Mut7-C ubiquitin, a protein from Bacillota (the sequence shown may be one domain of it): MCGKSNKIEIRGFLQLDSYIRKKYGSMPVFLEVEGPLSGFELAYRMGIDPQDVEVIFVNGFVQGLDYTINPGDRMAFLPPGCPGPYRIALGFYGKNQDNEANFKIINRKKK
The starting nanobody, numbered straight along its chain: QVQLQESGGGLVQAGGSLRLSCTVSGRTSDIYRLGWFRQAAGKGREFVAAMRWNDDSTYHTDSVKGRFTISKDSAKNTMYLQMNSLKPEDTAVYYCAHIVGFSVRLGIITIDNWGQGTQVTVSS

Predicted starting complex, target first:
């Protein structure tokens, strides 16, 4: 691996921001990884309970915790209580094929 | 990965009840949430209810709140949807799904995998 692409840039919001700052001493945190890992695996590695996370944000897009994060990616853990304006600012308009209700449903059928 | 199989659908008269089951198998060690969705003919798939797998907290949409109850039996790796006071507008194919991202405030649900669906038909 190239040295530049061997780290993941990690942010947390709200209580996760506080947790990460306390544990790692900075925000964002750049963690060295040996290869791809899921949001679940990354949360576990950082001592973050997945139940404290609603979604993750990876390279500008909202994803489920099962999404594969690659070395070099930028990501954030979004806990309950994130403000509504983040939805608009983060560009939530996904490729939901079944979303006619109050929820945008994001399917992970590809790949 | 996680495999999902629905059962319990059928034909029922308005005012009746049904209990749907969703049996989960495969890699179940990291189940985050499971949920029920439905799709009426000619319509998009809509969210019905979800539960957190580790502590049983639940969320139901307003249209089914008070009539439908989501629950689980951890020993059997099975989620249920108890549907009471059924109405013709509840007629749909019901799906269970492995939810891997869920935010009410953001209005977002991210799905890893779907079951094959079970038909519920409510006659008047």
């Amino acid at each position: 691996m190239c040295g530049k692409s061997n780290k993941i840039e990690i942010r947390g919001f709200l209580q996760l921001d506080s947790y990460i700052r306390k544990k790692y001493g900075s925000m964002p945190v750049f963690l060295e990884v040996e290869g791809p890992l899921s949001g679940f695996e990354l949360a576990y590695r950082m001592g973050i309970d997945p139940q404290d996370v609603e979604v993750i944000f990876v390279n500008g897009f909202v994803q489920g915790l099962d999404y594969t994060i690659n070395p070099g990616d930028r990501m954030a853990f979004l806990p309950p209580g994130c403000p509504g304006p983040y939805r608009i600012a983060l560009g939530f308009y996904g490729k939901n094929q079944d979303n006619e209700a109050n929820f945008k449903i994001i399917n992970r059928k590809k790949k | 990965q996680v495999q999902l199989q629905e059962s319990g659908g059928g034909l029922v008269q308005a005012g009746g009840s049904l209990r749907l089951s969703c049996t989960v198998s495969g890699r179940t060690s990291d189940i985050y949430r499971l949920g029920w969705f439905r799709q009426a003919a000619g319509k998009g798939r809509e969210f019905v209810a979800a539960m957190r797998w580790n502590d049983d907290s639940t969320y139901h949409t307003d249209s089914v709140k008070g009539r439908f109850t989501i629950s689980k039996d951890s020993a059997k790796n099975t989620m249920y949807l108890q549907m009471n006071s059924l109405k013709p507008e509840d007629t749909a194919v019901y799906y269970c799904a492995h939810i891997v991202g869920f935010s009410v405030r953001l209005g977002i649900i991210t799905i890893d995998n779907w079951g094959q669906g079970t038909q519920v038909t409510v006659s008047s």
Nothing here has been measured: the structures are modelled, and every verdict on binding rests on a computed estimate of the interface.

The first design takes the starting nanobody as its reference and makes two changes in the third binding loop, CDR3: phenylalanine 102 to serine and isoleucine 108 to tyrosine. Together they are predicted to weaken binding. In the reference, the backbone of Phe102 pairs with the backbone of the target's Glu54, while Ile108 sits against the target's Val62, Phe92 and Ile106. The model finds no reliable placement for the variant, so its new contacts can't be read. Tyrosine is probably too large and polar for Ile108's greasy surroundings, but the two effects can't be separated. The reference stays.

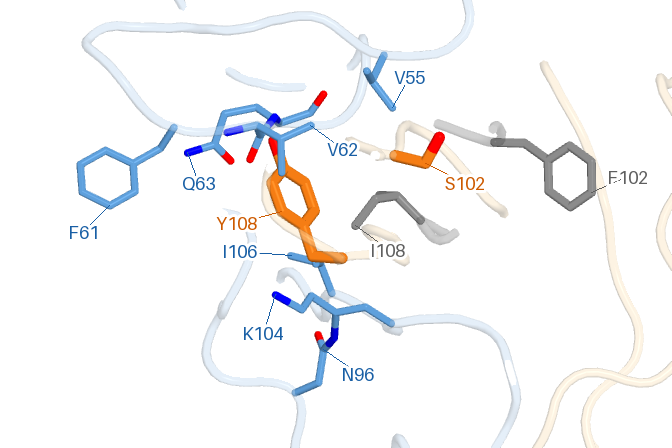
Phenylalanine 102 to serine and isoleucine 108 to tyrosine, laid onto the earlier pose near the target's Val55, Val62 and Ile106, with old side chains gray, new ones orange and target residues blue. Each close-up shows one of several predicted models, with close polar atoms joined by dashes; some don't hold up in repeat predictions, and the text doesn't count them.

The second design changes valine 100 to arginine, also in CDR3, and is expected to be a weaker binder. Val100 rests on the target's Phe40 and Asp66, and its backbone pairs with that of Leu65. Arginine could in principle attract Asp66, yet no trustworthy pose emerges. A likely reason is that a long, charged side chain suits the space beside Phe40 poorly. The reference is unchanged.

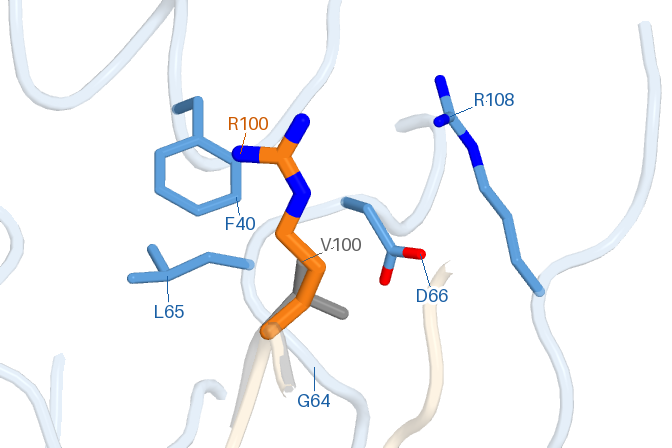
Valine 100 to arginine, shown with the target's Phe40, Leu65, Asp66 and Arg108.

Next comes arginine 105 to asparagine, further along CDR3, and this change is predicted to strengthen binding. Arg105 lies against the target's Gly81. With asparagine there, the binder's backbone at this position instead forms a hydrogen bond to the target's Arg87. Removing a positive charge from the neighborhood of Arg87 may help. The design with Asn105 becomes the new reference.

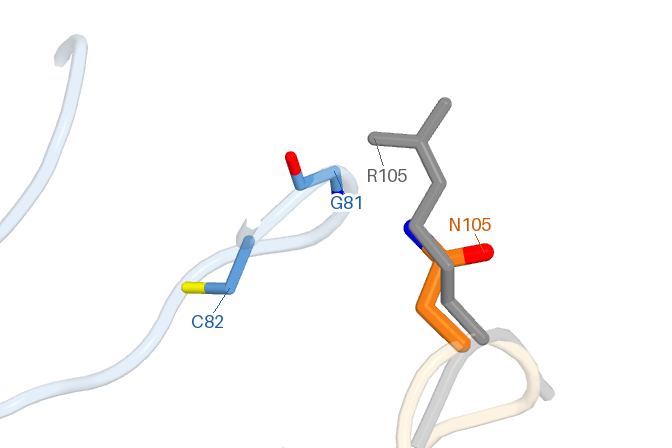
Arginine 105 to asparagine, beside the target's Gly81 and Cys82.

On that reference, serine 103 to tyrosine is computed to be unfavorable. Ser103, in the middle of CDR3, both touches the target's Glu54 and hydrogen-bonds to it. Tyrosine also carries a hydroxyl group, but the model can't place it with confidence. Its bulk is the probable problem, since serine's small side chain already meets Glu54 closely. Serine is kept.

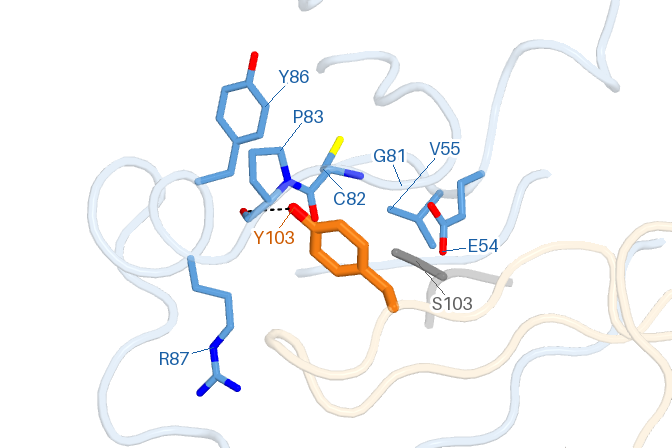
Serine 103 to tyrosine, near the target's Glu54, Val55, Pro83 and Arg87.

The fifth design combines two CDR3 changes, valine 100 to isoleucine and leucine 106 to arginine, and the pair is predicted to be damaging. Val100 keeps its contacts with Phe40, Asp66 and Leu65 in the reference. Leu106 lies on the target's Tyr86 and Arg87, and its backbone hydrogen-bonds to Arg87. No dependable pose is available for the variant. Placing arginine near Arg87 sets like charges close together, which may contribute, but this design can't say how much either change matters. Neither is carried forward.

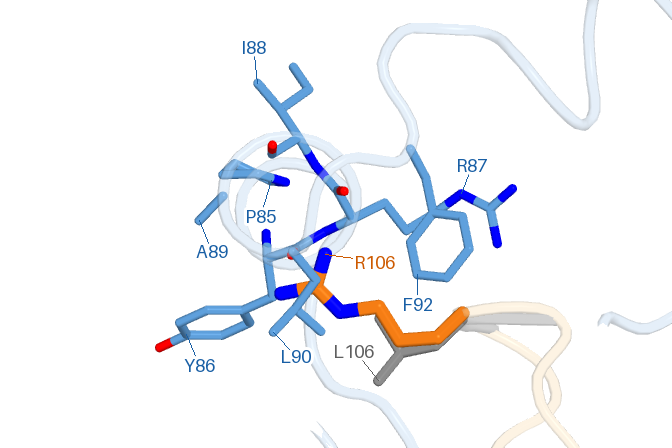
Valine 100 to isoleucine with leucine 106 to arginine, the close-up showing position 106 on the earlier pose near the target's Tyr86, Arg87 and Phe92.

Another pair follows: glycine 101 to leucine and leucine 106 to glutamine. This design is expected to be a weaker binder than the reference. Here the model does give a pose. Leu101 gains contact with the target's Val55, Gln63 and Gly64, where Gly101 had made only slight contact, and Gln106 moves onto Val55 and Gly84. Elsewhere, though, Tyr32 loses its hydrogen bond to the backbone of Glu54, Arg52 loses its bond to Gln51, and Val100 loses its backbone pairing with Leu65. The added bulk at 101 may disturb the fit, though the two changes remain entangled. The reference holds.

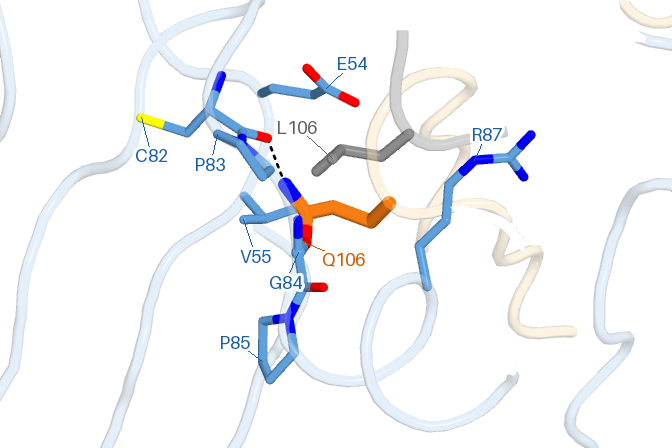
Glycine 101 to leucine with leucine 106 to glutamine, the close-up showing position 106 near the target's Val55, Gly84 and Arg87.

Serine 103 to tryptophan returns to the serine that bonds with Glu54, and it too is predicted to weaken binding. The model offers no confident view of the new contacts. Like tyrosine, tryptophan is far larger than serine, so size again seems the simplest explanation. Ser103 remains in the reference.

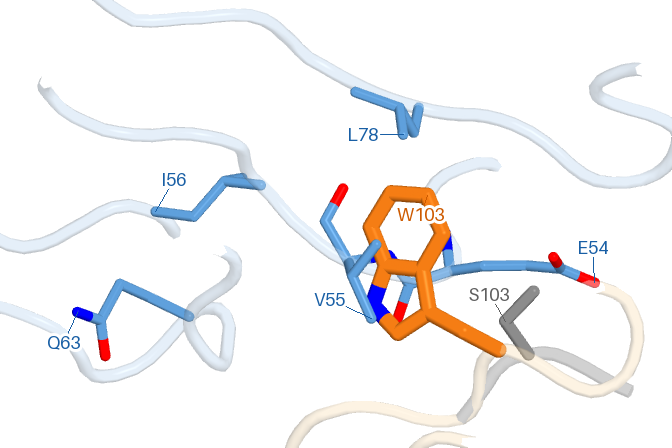
Serine 103 to tryptophan, laid onto the earlier pose near the target's Glu54, Val55 and Leu78.

The change leucine 106 to glutamate is computed to be unfavorable. This is instructive, because glutamate's negative charge might be expected to suit the target's Arg87. Instead the pose becomes uncertain, and the contacts of Leu106 with Tyr86 and Arg87 can't be shown to survive. Losing a nonpolar side chain may cost more than the opposite charge returns. Leucine stays.

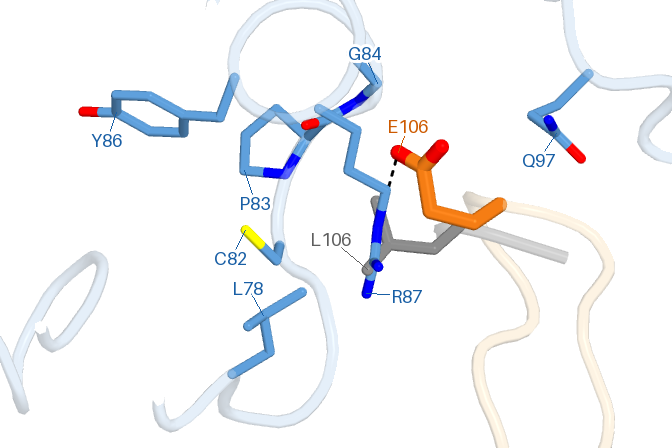
Leucine 106 to glutamate, near the target's Pro83, Tyr86 and Arg87.

Leucine 106 to arginine now appears alone, and it is expected to be a much weaker binder. Arginine is thus enough to do harm here without any change at position 100, whose isoleucine remains untested by itself. Again no reliable pose is found. Arginine gives up the greasy character of leucine and also brings a positive charge near Arg87, a plausible double cost. The reference is not replaced.

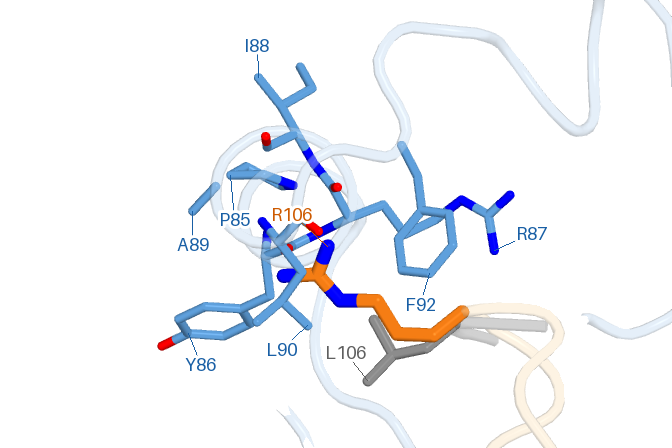
Leucine 106 to arginine, laid onto the earlier pose near the target's Tyr86, Arg87 and Phe92.

Phenylalanine 102 to asparagine is predicted to be severely damaging. In the current reference, Phe102 pairs through its backbone with Glu54 and also rests its ring on the target's Phe103. The variant has no trustworthy pose. Asparagine is polar and lacks a ring, so it probably can't replace that contact between aromatic side chains. Phe102 is retained.

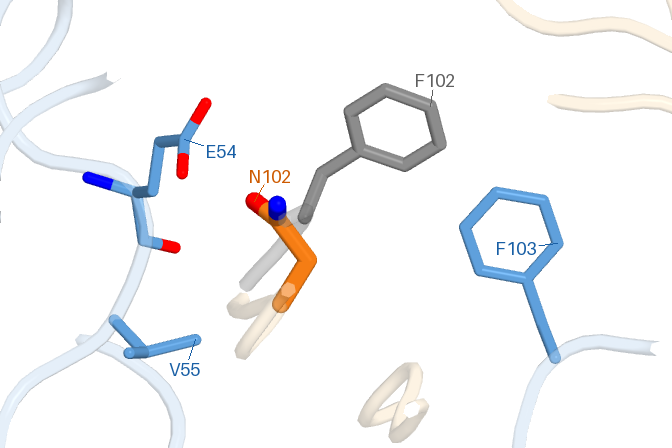
Phenylalanine 102 to asparagine, laid onto the earlier pose near the target's Glu54, Val55 and Phe103.

The eleventh design moves to the second binding loop, CDR2, with arginine 52 to asparagine, and is predicted to weaken binding. Arg52 touches the target's Gln51 and hydrogen-bonds to it. Asparagine can also form hydrogen bonds, but the model doesn't place it confidently. Its shorter side chain may simply reach Gln51 less well. Arginine is kept.

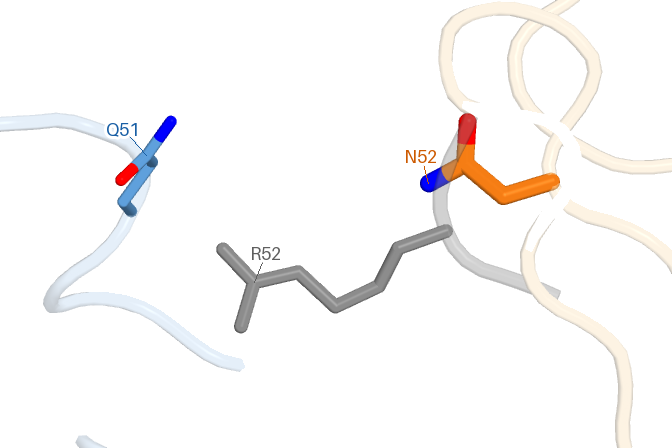
Arginine 52 to asparagine, beside the target's Gln51.

Back in CDR3, threonine 110 to alanine is predicted to be highly advantageous. Thr110 sits against the target's Gly64 and Ile106. Ala110 touches both only lightly, while the neighboring Ile108 now makes contact with Ile106. Dropping a polar hydroxyl beside a greasy isoleucine may help, but the contacts alone don't account for so large a gain. The reference now carries Ala110 as well as Asn105.

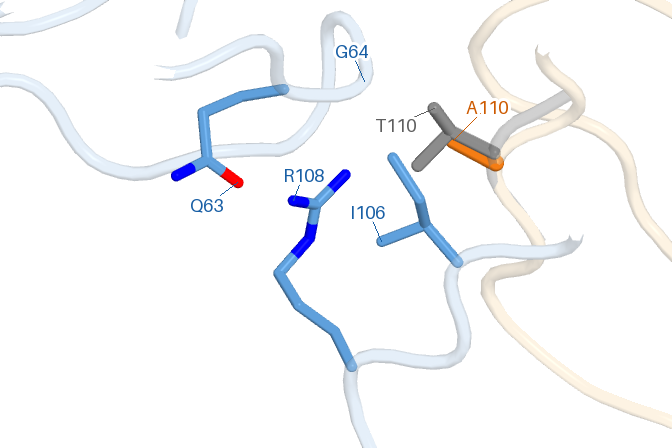
Threonine 110 to alanine, near the target's Gln63, Gly64, Ile106 and Arg108.

Isoleucine 109 to serine, one position earlier, is expected to be a weaker binder. Ile109 lies on the target's Phe103, and its backbone pairs with Lys104 and Ile106. Serine keeps all of these contacts, and Arg52 even gains a hydrogen bond to the backbone of Gln51, though Tyr32 loses its own to the backbone of Glu54. A small polar side chain is probably a poorer partner for Phe103, even where contact persists. The change is dropped.

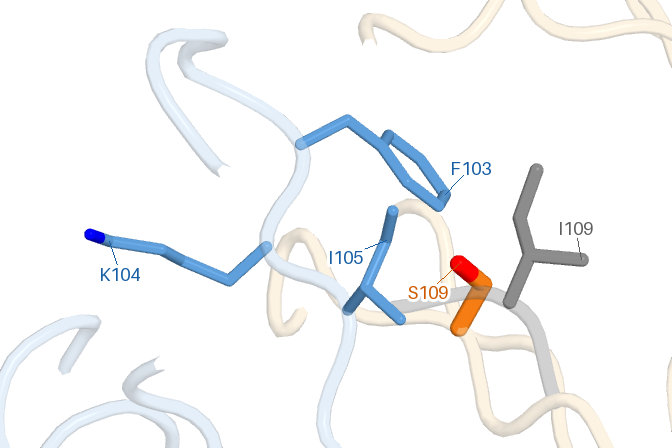
Isoleucine 109 to serine, near the target's Phe103, Lys104 and Ile105.

Asparagine 105 to tryptophan revisits a position already altered in the reference, and it is computed to be unfavorable. Asn105 now hydrogen-bonds through its side chain to the backbone of the target's Cys82, and through its own backbone to Arg87. Trp105 only grazes Gly81 and Cys82, and elsewhere the binder's Asp62 comes close to the target's Glu100, a like charge. Tryptophan's bulk seems a poor exchange for asparagine's polar contacts. Asn105 stays.

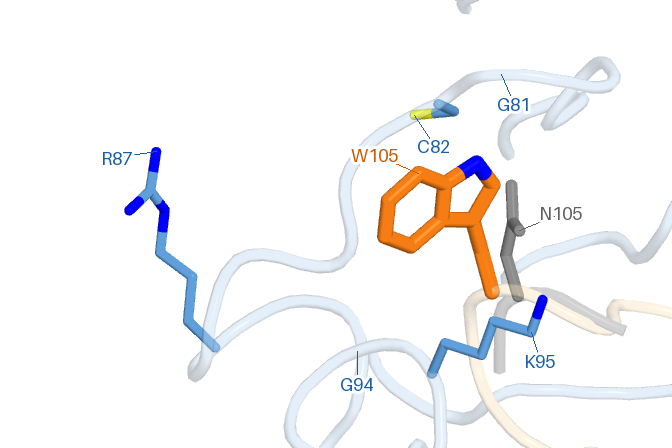
Asparagine 105 to tryptophan, near the target's Gly81, Cys82 and Arg87.

Two changes arrive together in the fifteenth design, isoleucine 109 to valine and isoleucine 111 to valine, and the pair is predicted to strengthen binding. Val109 still meets Phe103, adds contact with Ile105 and keeps its backbone pairing with Lys104 and Ile106. Val111 likewise keeps its backbone pairing with Ile106. Thr61 gains contact with Phe103, while Asn54 loses Gln51. Valine is slightly smaller but still nonpolar, which may ease the fit; which of the two matters more is unknown. Both enter the reference.

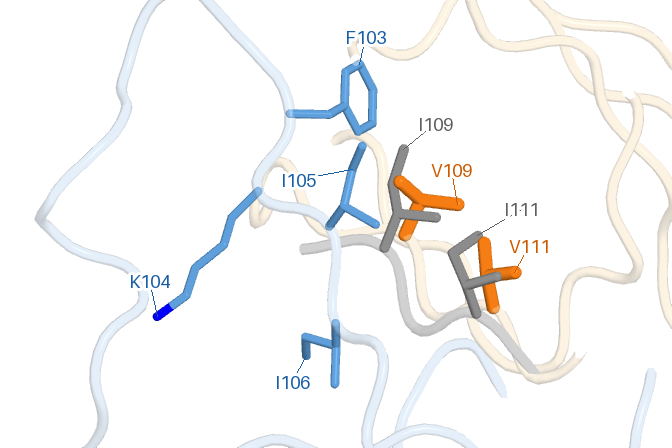
Isoleucine 109 to valine and isoleucine 111 to valine, along the target's Phe103, Lys104, Ile105 and Ile106.

Glycine 101 to alanine adds a single methyl group, yet it is predicted to weaken binding greatly. Gly101 lies close to the target's Glu54, Val55, Gly64 and Leu65 with only light contact. No dependable pose is found for alanine. There may be little room for any side chain here. Glycine is retained.

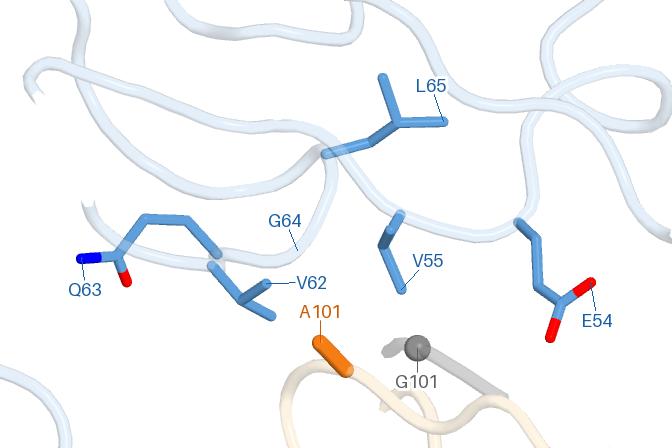
Glycine 101 to alanine, near the target's Glu54, Val55, Gly64 and Leu65.

Aspartate 112 to glutamate, at the end of CDR3, is predicted to be tolerated, with binding about the same. Asp112 sits near the target's Asp66, a like charge. Glutamate touches Asp66 but leaves the two negative charges close together, which may be why nothing is gained. The change isn't carried forward.

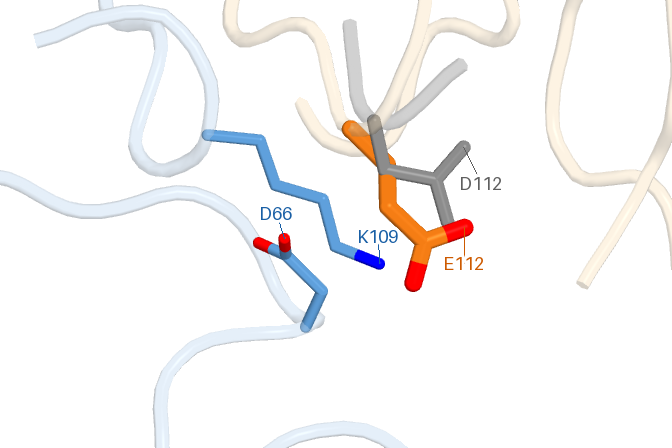
Aspartate 112 to glutamate, near the target's Asp66 and Lys109.

The best design overall is therefore the reference carrying Asn105, Val109, Ala110 and Val111, predicted to be a far stronger binder than the starting nanobody: QVQLQESGGGLVQAGGSLRLSCTVSGRTSDIYRLGWFRQAAGKGREFVAAMRWNDDSTYHTDSVKGRFTISKDSAKNTMYLQMNSLKPEDTAVYYCAHIVGFSVNLGIVAVDNWGQGTQVTVSS

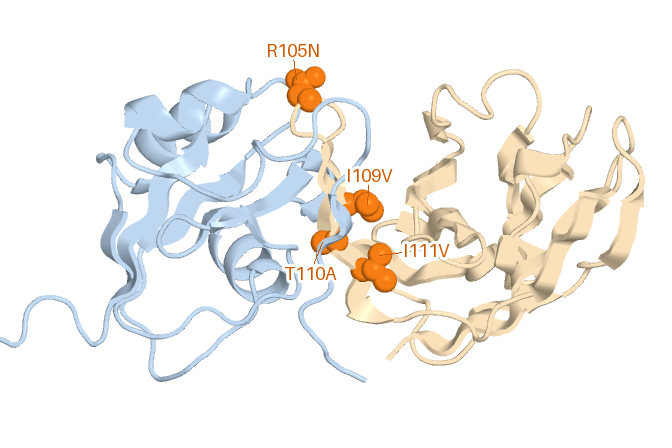
The whole modelled complex, target pale blue and binder pale orange, with the four changed side chains, Asn105, Val109, Ala110 and Val111, as orange spheres.

What this target wants, as far as the predictions show, is a CDR3 that pairs its backbone with the target's strands and keeps its side chains well matched in size. Along the stretch from Phe103 to Ile106, they favor nonpolar residues: valine at 109 and 111, adopted as a pair, and alanine at 110. Isoleucine at 108 also looks suitable, though tyrosine was tried there only alongside another change. Position 102 favors an aromatic ring facing Phe103, and position 100 favors valine over arginine, with isoleucine unresolved.

Near Glu54, the predictions favor a small serine at 103 and no side chain at all at 101. Position 105 suits a modest polar residue better than a long charged one or a bulky aromatic. Position 106 favors leucine over the polar or charged alternatives, although it makes no listed contact in the best model, so its role is less clear. In CDR2, Arg52 is favored for reaching Gln51. Tyr32, Phe47, Tyr59 and Trp114 also line the modelled interface, but were never varied. The changes to avoid are bulk at 101 and 103, charge at 100 and 106, and polar replacements for the greasy residues at 102 and 109.